Biochemist: What surface does this antibody Fv cover on its target, the Yersiniaceae P pilus assembly protein, pilin FimA?

The target sequence is: MWGSVAGRKAFELAFNQCPAGLASIGYSFAATTQVLDAANGVVAPNATSSAGGVGIQLLRGNNLPVTFGTVYLLDNYNSSAKANYRVPMQAGLFQVGNAVTAGTANTAITFTLNYK

The starting Fv is: VH: QVQLVQSGAEVKKPGSSVKVSCKASGGSLSNYRIGWVRQAPGQGLEWVGSVNADYGVPNYARKFQGRVTITADKSSNIAYMELTSLRFEDTAVYYCARGRLYNLYGIIVSSFATFDVWGQGTTVTVSS VL: QSALTQPPSASGSPGQSVTISCTGTYNNIGHYDEVSWYQQHAGKVPKLMIFEVSKRPSGVPDRFSGSKSGNTASLTVSGLQAEDEADYYCSSVEAGTLVAVFGGGTKLTVL

Structural biologist: It covers target strand residues K9 to E12 and R86 to L93, plus nearby loops, a mix of charged and nonpolar surface. Every structure and binding outcome here comes from computation, not measurement. Numbering is sequential along each chain; I call antibody residues heavy-chain or light-chain, and their partners belong to the target.

Biochemist: How does binding shift, if at all, with heavy-chain F112N and light-chain G96R?

Structural biologist: It shifts sharply downward in the prediction. Heavy-chain F112 rests against A10, F11 and E12, while light-chain G96 grazes G61 and P88. The candidate cannot be placed reliably, so lost aromatic packing, the bulky arginine or both could be responsible.

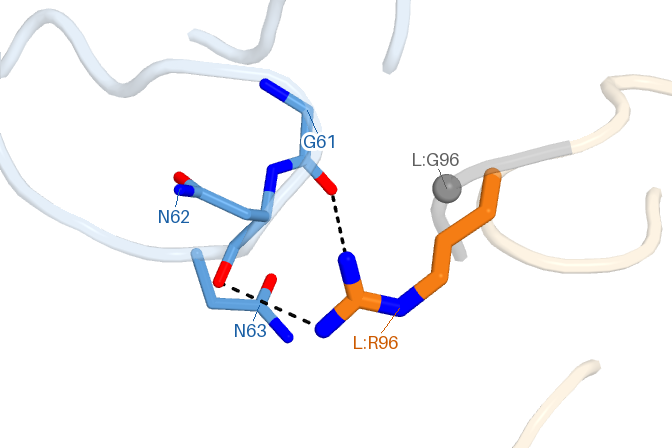
Light-chain G96R, with the old residue gray, the new one orange, and target G61, N62 and N63 blue. The close-ups each come from a single predicted structure, whose polar contacts are dashed; a bond that most other predictions lack is treated as absent in the text.

Biochemist: Any binding penalty from light-chain G96L alone?

Structural biologist: None is predicted, and no bonus either. Leucine reaches N62, so a larger side chain seems to fit without adding much. Glycine stays.

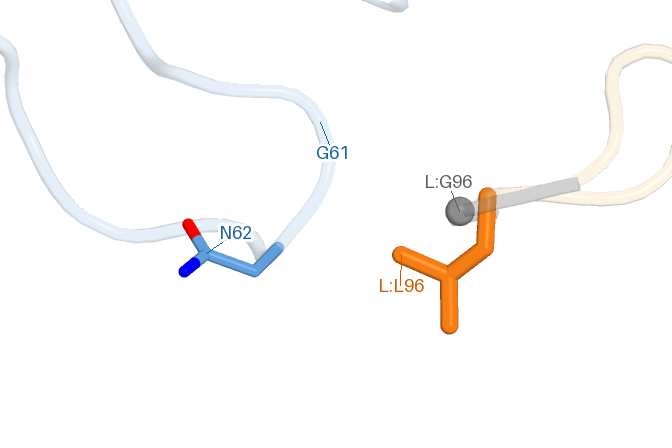
Light-chain G96L beside target G61 and N62.

Biochemist: Rank heavy-chain Y105I with light-chain T97Y against the best design so far: which binds more strongly?

Structural biologist: Neither; they look equivalent in the model. Heavy-chain Y105 lies against I56, A91, G92, L93 and A105, and hydrogen-bonds to the backbones of G7, L93 and T107. Isoleucine keeps only I56 and A91. Light-chain T97Y loses a backbone hydrogen bond to R86. New contacts elsewhere, including light-chain Y32 bonding to Q90, may compensate. Neither substitution is kept.

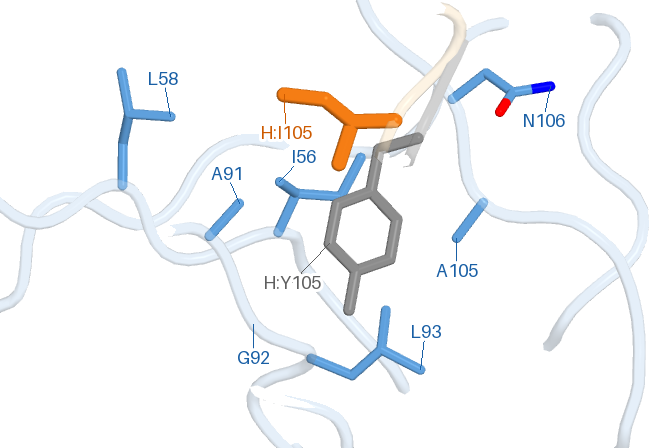
Heavy-chain Y105I among target I56, A91, G92, L93 and A105.

Biochemist: Should heavy-chain Y105F with light-chain H31N go into affinity maturation?

Structural biologist: Yes; the pair is predicted to boost binding and is carried forward. Phenylalanine gives up the hydroxyl's bonds to G7 and L93 but keeps the packing and the T107 backbone bond, plausibly suiting this nonpolar patch. Asparagine retains histidine's R8 contacts but loses N63 and Q90, which now hydrogen-bond to light-chain N27 and Y32, respectively. Neither substitution can take sole credit.

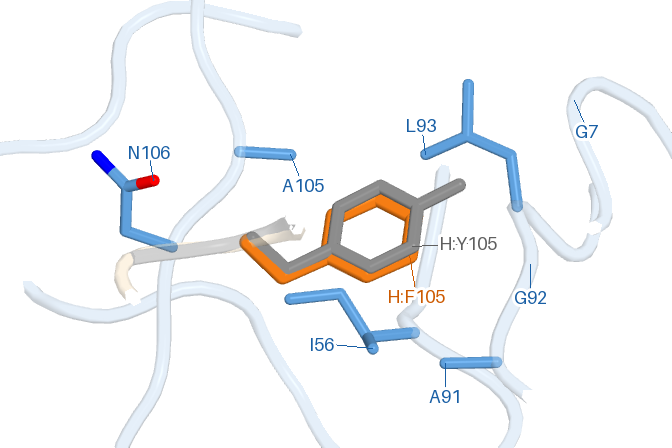
Heavy-chain Y105F among target G7, I56, A91, L93 and A105.

Biochemist: Does binding shift with light-chain N27D?

Structural biologist: Not appreciably, by the prediction. Aspartate keeps the hydrogen bond to N63. Nearby, light-chain E34 gains contacts with K9 and A10, while light-chain D33 loses its K9 salt bridge and Y32 its Q90 bond, perhaps an even trade. Asparagine stays.

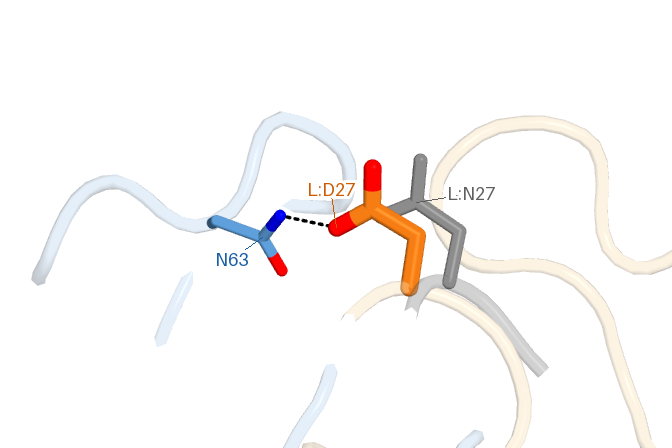
Light-chain N27D beside target N63.

Biochemist: Is there a penalty for heavy-chain N59R?

Structural biologist: No computed penalty, and no bonus. Asparagine touches and hydrogen-bonds to R86; arginine instead forms a salt bridge with E12, and some light-chain contacts fall away. The charge pair seems only to replace what is lost, and the candidate is set aside.

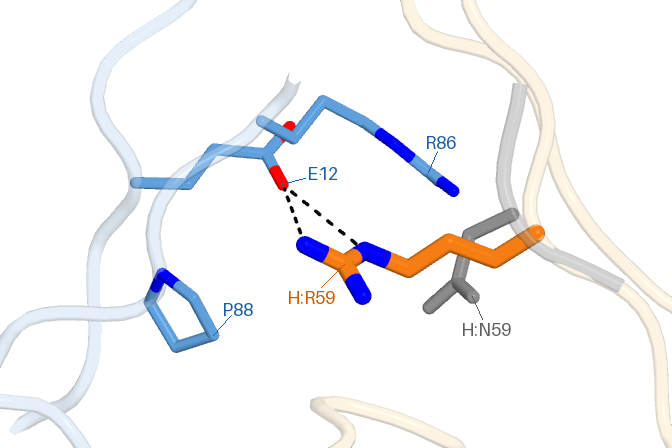
Heavy-chain N59R near target E12, R86 and P88.

Biochemist: Which binds more strongly, heavy-chain P58E or the best design so far?

Structural biologist: Neither, as modelled. Proline and glutamate both merely brush R86, and the added negative charge forms no salt bridge. Proline stays.

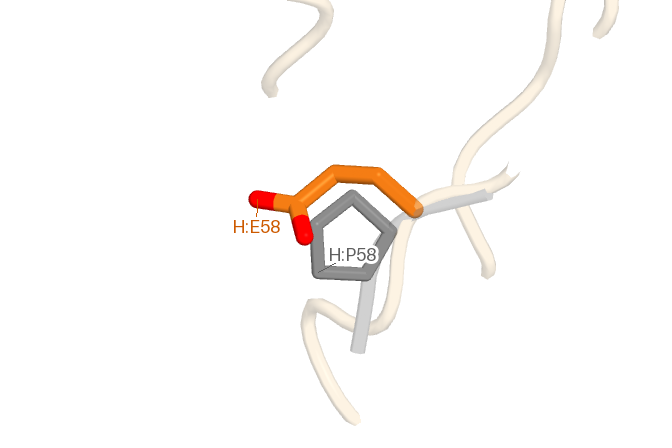
Heavy-chain P58E, with no target residue close enough to be drawn.

Biochemist: Should heavy-chain V57W and L104F go forward together?

Structural biologist: No; they are predicted to undermine binding severely. The valine sits against R86, and the leucine against K9, F11 and A91. With both enlarged, no dependable binding arrangement emerges. Crowding is plausible, but I cannot assign it to either position.

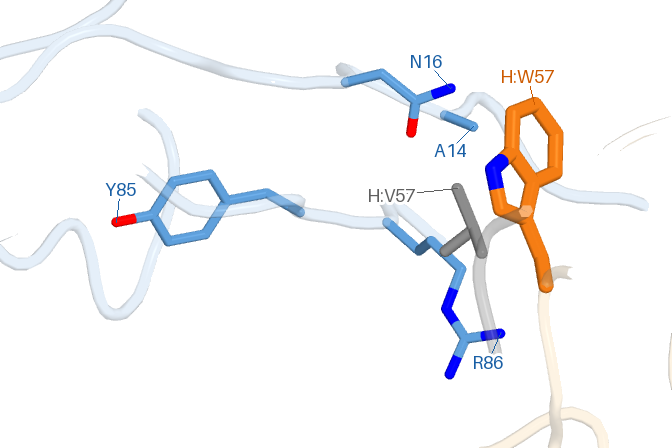
Heavy-chain V57W near target A14, N16, Y85 and R86.

Biochemist: How does binding move with heavy-chain N59D and light-chain N31G?

Structural biologist: Predicted binding holds level. Aspartate turns the R86 hydrogen bond into a salt bridge, but heavy-chain R33 now sits near R86, where like charges may offset the gain. Glycine loses asparagine's packing against R8, though it bonds to that residue through its backbone. Neither is adopted.

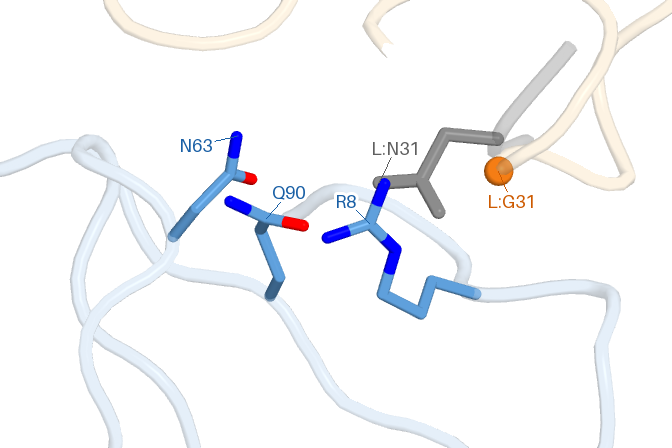
Light-chain N31G near target R8, N63 and Q90.

Biochemist: Any binding penalty from light-chain L98N?

Structural biologist: None; it's a predicted bonus, giving a new best design so far. Leucine only leans on P88. Asparagine keeps that contact and adds hydrogen bonds to E12 and the F11 backbone, so its amide probably satisfies polar groups that leucine cannot. Light-chain E34 also takes over from D33 against K9 and bonds to the A10 backbone.

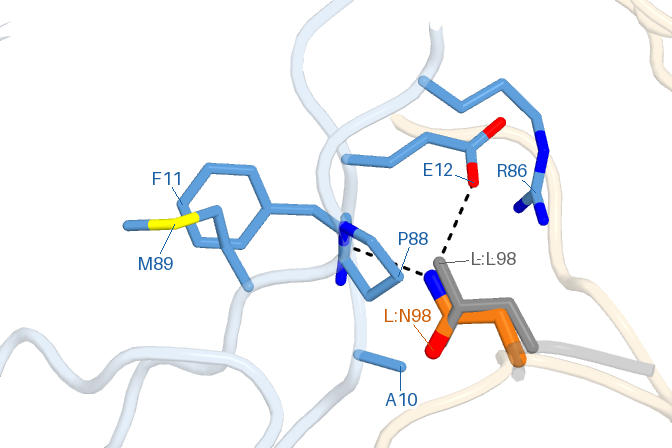
Light-chain L98N among target A10, F11, E12, P88 and M89.

Biochemist: How does heavy-chain Y102K with light-chain N98Y rank against that design?

Structural biologist: The best design so far is predicted to bind far more strongly. Light-chain N98Y trades the F11 and E12 bonds for A10 packing and a bond to the M89 backbone. Heavy-chain Y102K keeps its bond to the A10 backbone but loses the ring against K9, and its positive charge may be unwelcome there. Either substitution could do the damage.

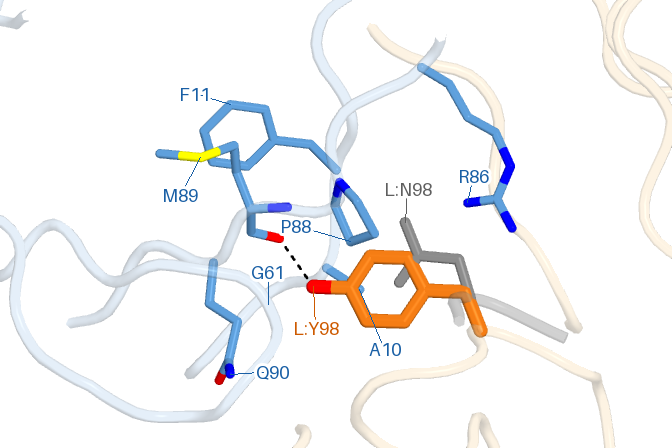
Light-chain N98Y among target A10, F11, P88 and M89.

Biochemist: Do heavy-chain F112W and light-chain E52M belong in affinity maturation?

Structural biologist: No; together they weaken modelled binding. Tryptophan covers A10, F11 and E12 as phenylalanine does. Methionine still touches K9 but cannot form glutamate's salt bridge. Light-chain E34 also loses K9 and A10, and light-chain N98 its E12 bond. These polar losses may explain the drop.

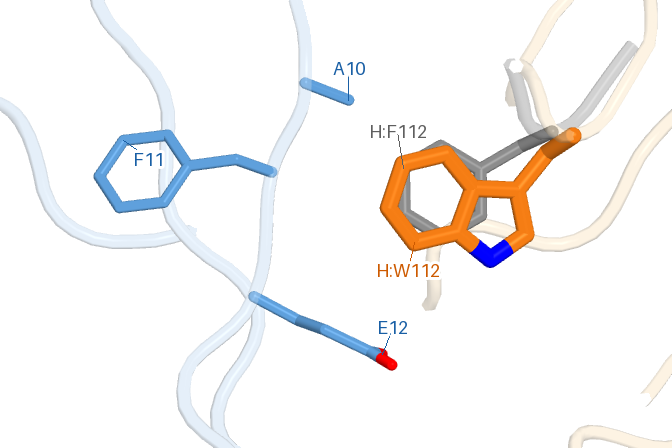
Heavy-chain F112W beside target A10, F11 and E12.

Biochemist: What shift, if any, comes with light-chain Y32F and G96P?

Structural biologist: Predicted binding shifts upward, and both are carried forward. Phenylalanine stays against K9, A10 and Q90, losing tyrosine's R8 contact and Q90 hydrogen bond. Proline exchanges glycine's current backbone bond with G61 for packing against N62. Elsewhere, heavy-chain Y55 bonds to N84 and heavy-chain V57 reaches Y85, while light-chain N98 gains A10 and loses E12. The contacts don't clearly explain the gain, since light-chain G96L reaches N62 without benefit. Proline might stiffen the loop, but its effect isn't isolated.

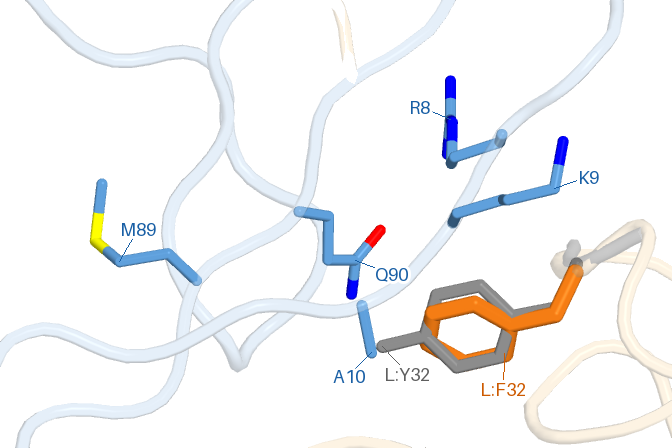
Light-chain Y32F among target R8, K9, A10 and Q90.

Biochemist: Does heavy-chain V57L carry a penalty?

Structural biologist: None is expected, nor a bonus. Leucine keeps valine's contacts with N84, Y85 and R86 and adds A14, apparently too little to matter. Valine stays.

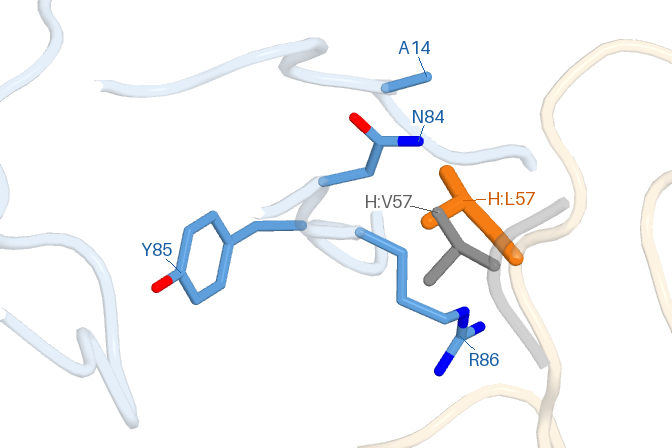
Heavy-chain V57L among target A14, N84, Y85 and R86.

Biochemist: Rank heavy-chain Y102H plus F112W against the best design so far.

Structural biologist: Their predicted binding looks equivalent, so neither substitution is kept. Histidine still lies against K9 but loses the A10 backbone bond, tryptophan keeps phenylalanine's partners, and heavy-chain N59 loses its R86 bond. Tolerance of tryptophan here suggests that light-chain E52M drives the earlier drop, though the backgrounds differ.

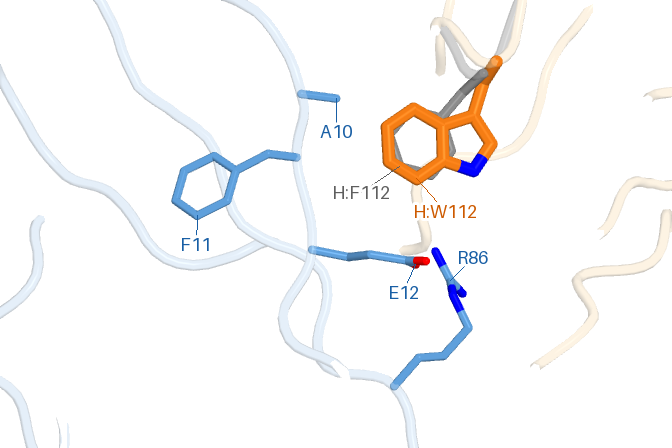
Heavy-chain F112W near target A10, F11, E12 and R86.

Biochemist: Should light-chain T97P go into affinity maturation?

Structural biologist: No; it is predicted to undermine binding. Threonine's backbone hydrogen-bonds to R86, which proline hardly reaches. Heavy-chain N59 also loses its R86 bond, and light-chain N31 loses bonds it has by now formed to N63 and Q90. Light-chain T97Y gives up the same backbone bond in a candidate that holds level, so these wider losses, perhaps from proline reshaping the loop, may matter more.

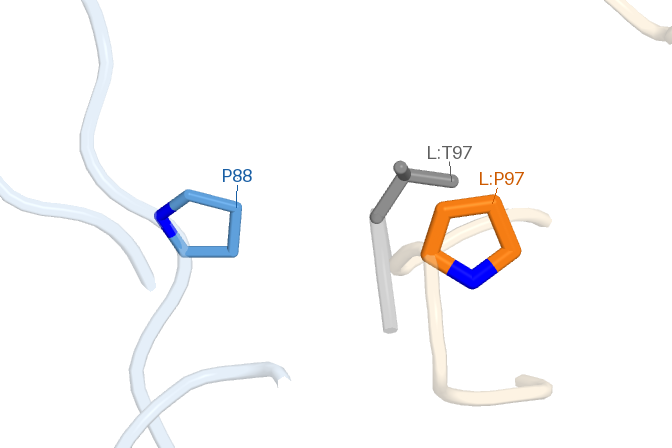
Light-chain T97P beside target P88.

Biochemist: Which design comes out best overall?

Structural biologist: The one carrying heavy-chain Y105F and light-chain H31N, Y32F, G96P and L98N. Its predicted binding is far better than the starting design's, and its interface is confidently modelled.

Its sequence is: VH: QVQLVQSGAEVKKPGSSVKVSCKASGGSLSNYRIGWVRQAPGQGLEWVGSVNADYGVPNYARKFQGRVTITADKSSNIAYMELTSLRFEDTAVYYCARGRLYNLFGIIVSSFATFDVWGQGTTVTVSS VL: QSALTQPPSASGSPGQSVTISCTGTYNNIGNFDEVSWYQQHAGKVPKLMIFEVSKRPSGVPDRFSGSKSGNTASLTVSGLQAEDEADYYCSSVEAPTNVAVFGGGTKLTVL

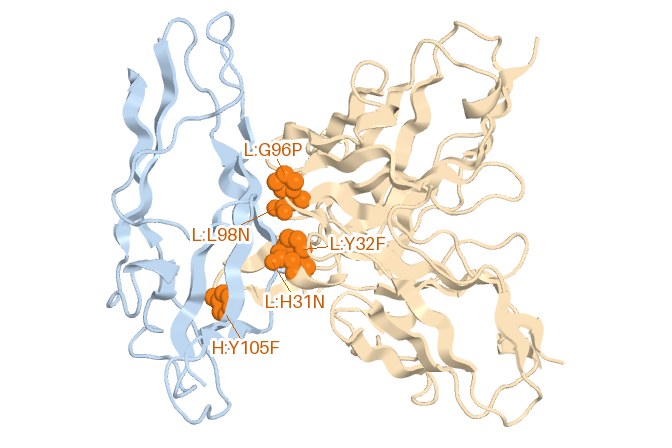
The final complex, with the target pale blue, the binder pale orange, and side chains that differ from the start as orange spheres.

Biochemist: So what does this target want from a binder?

Structural biologist: The predictions favor nonpolar packing from the third heavy-chain binding loop: F105 in the patch around target I56, A91 and L93, aliphatic L104, I107 and V109 against target F11, and an aromatic at 112 over target A10 to E12.

Around that, they favor matched charges and hydrogen bonds. Heavy-chain R33 pairs with E12, and light-chain E52 with K9, which also lies against rings at heavy-chain 102 and light-chain 32. Heavy-chain N59 and the light-chain T97 backbone hold R86. The clearest single gain is a small amide at light-chain 98 that reaches the target's backbone.

They argue against proline at light-chain 97. From paired substitutions only, they also caution against removing the rings at heavy-chain 102 or 112, enlarging heavy-chain 57 and 104 together, putting tyrosine at light-chain 98, or neutralizing light-chain 52. An added salt bridge or packing contact does not by itself ensure stronger predicted binding.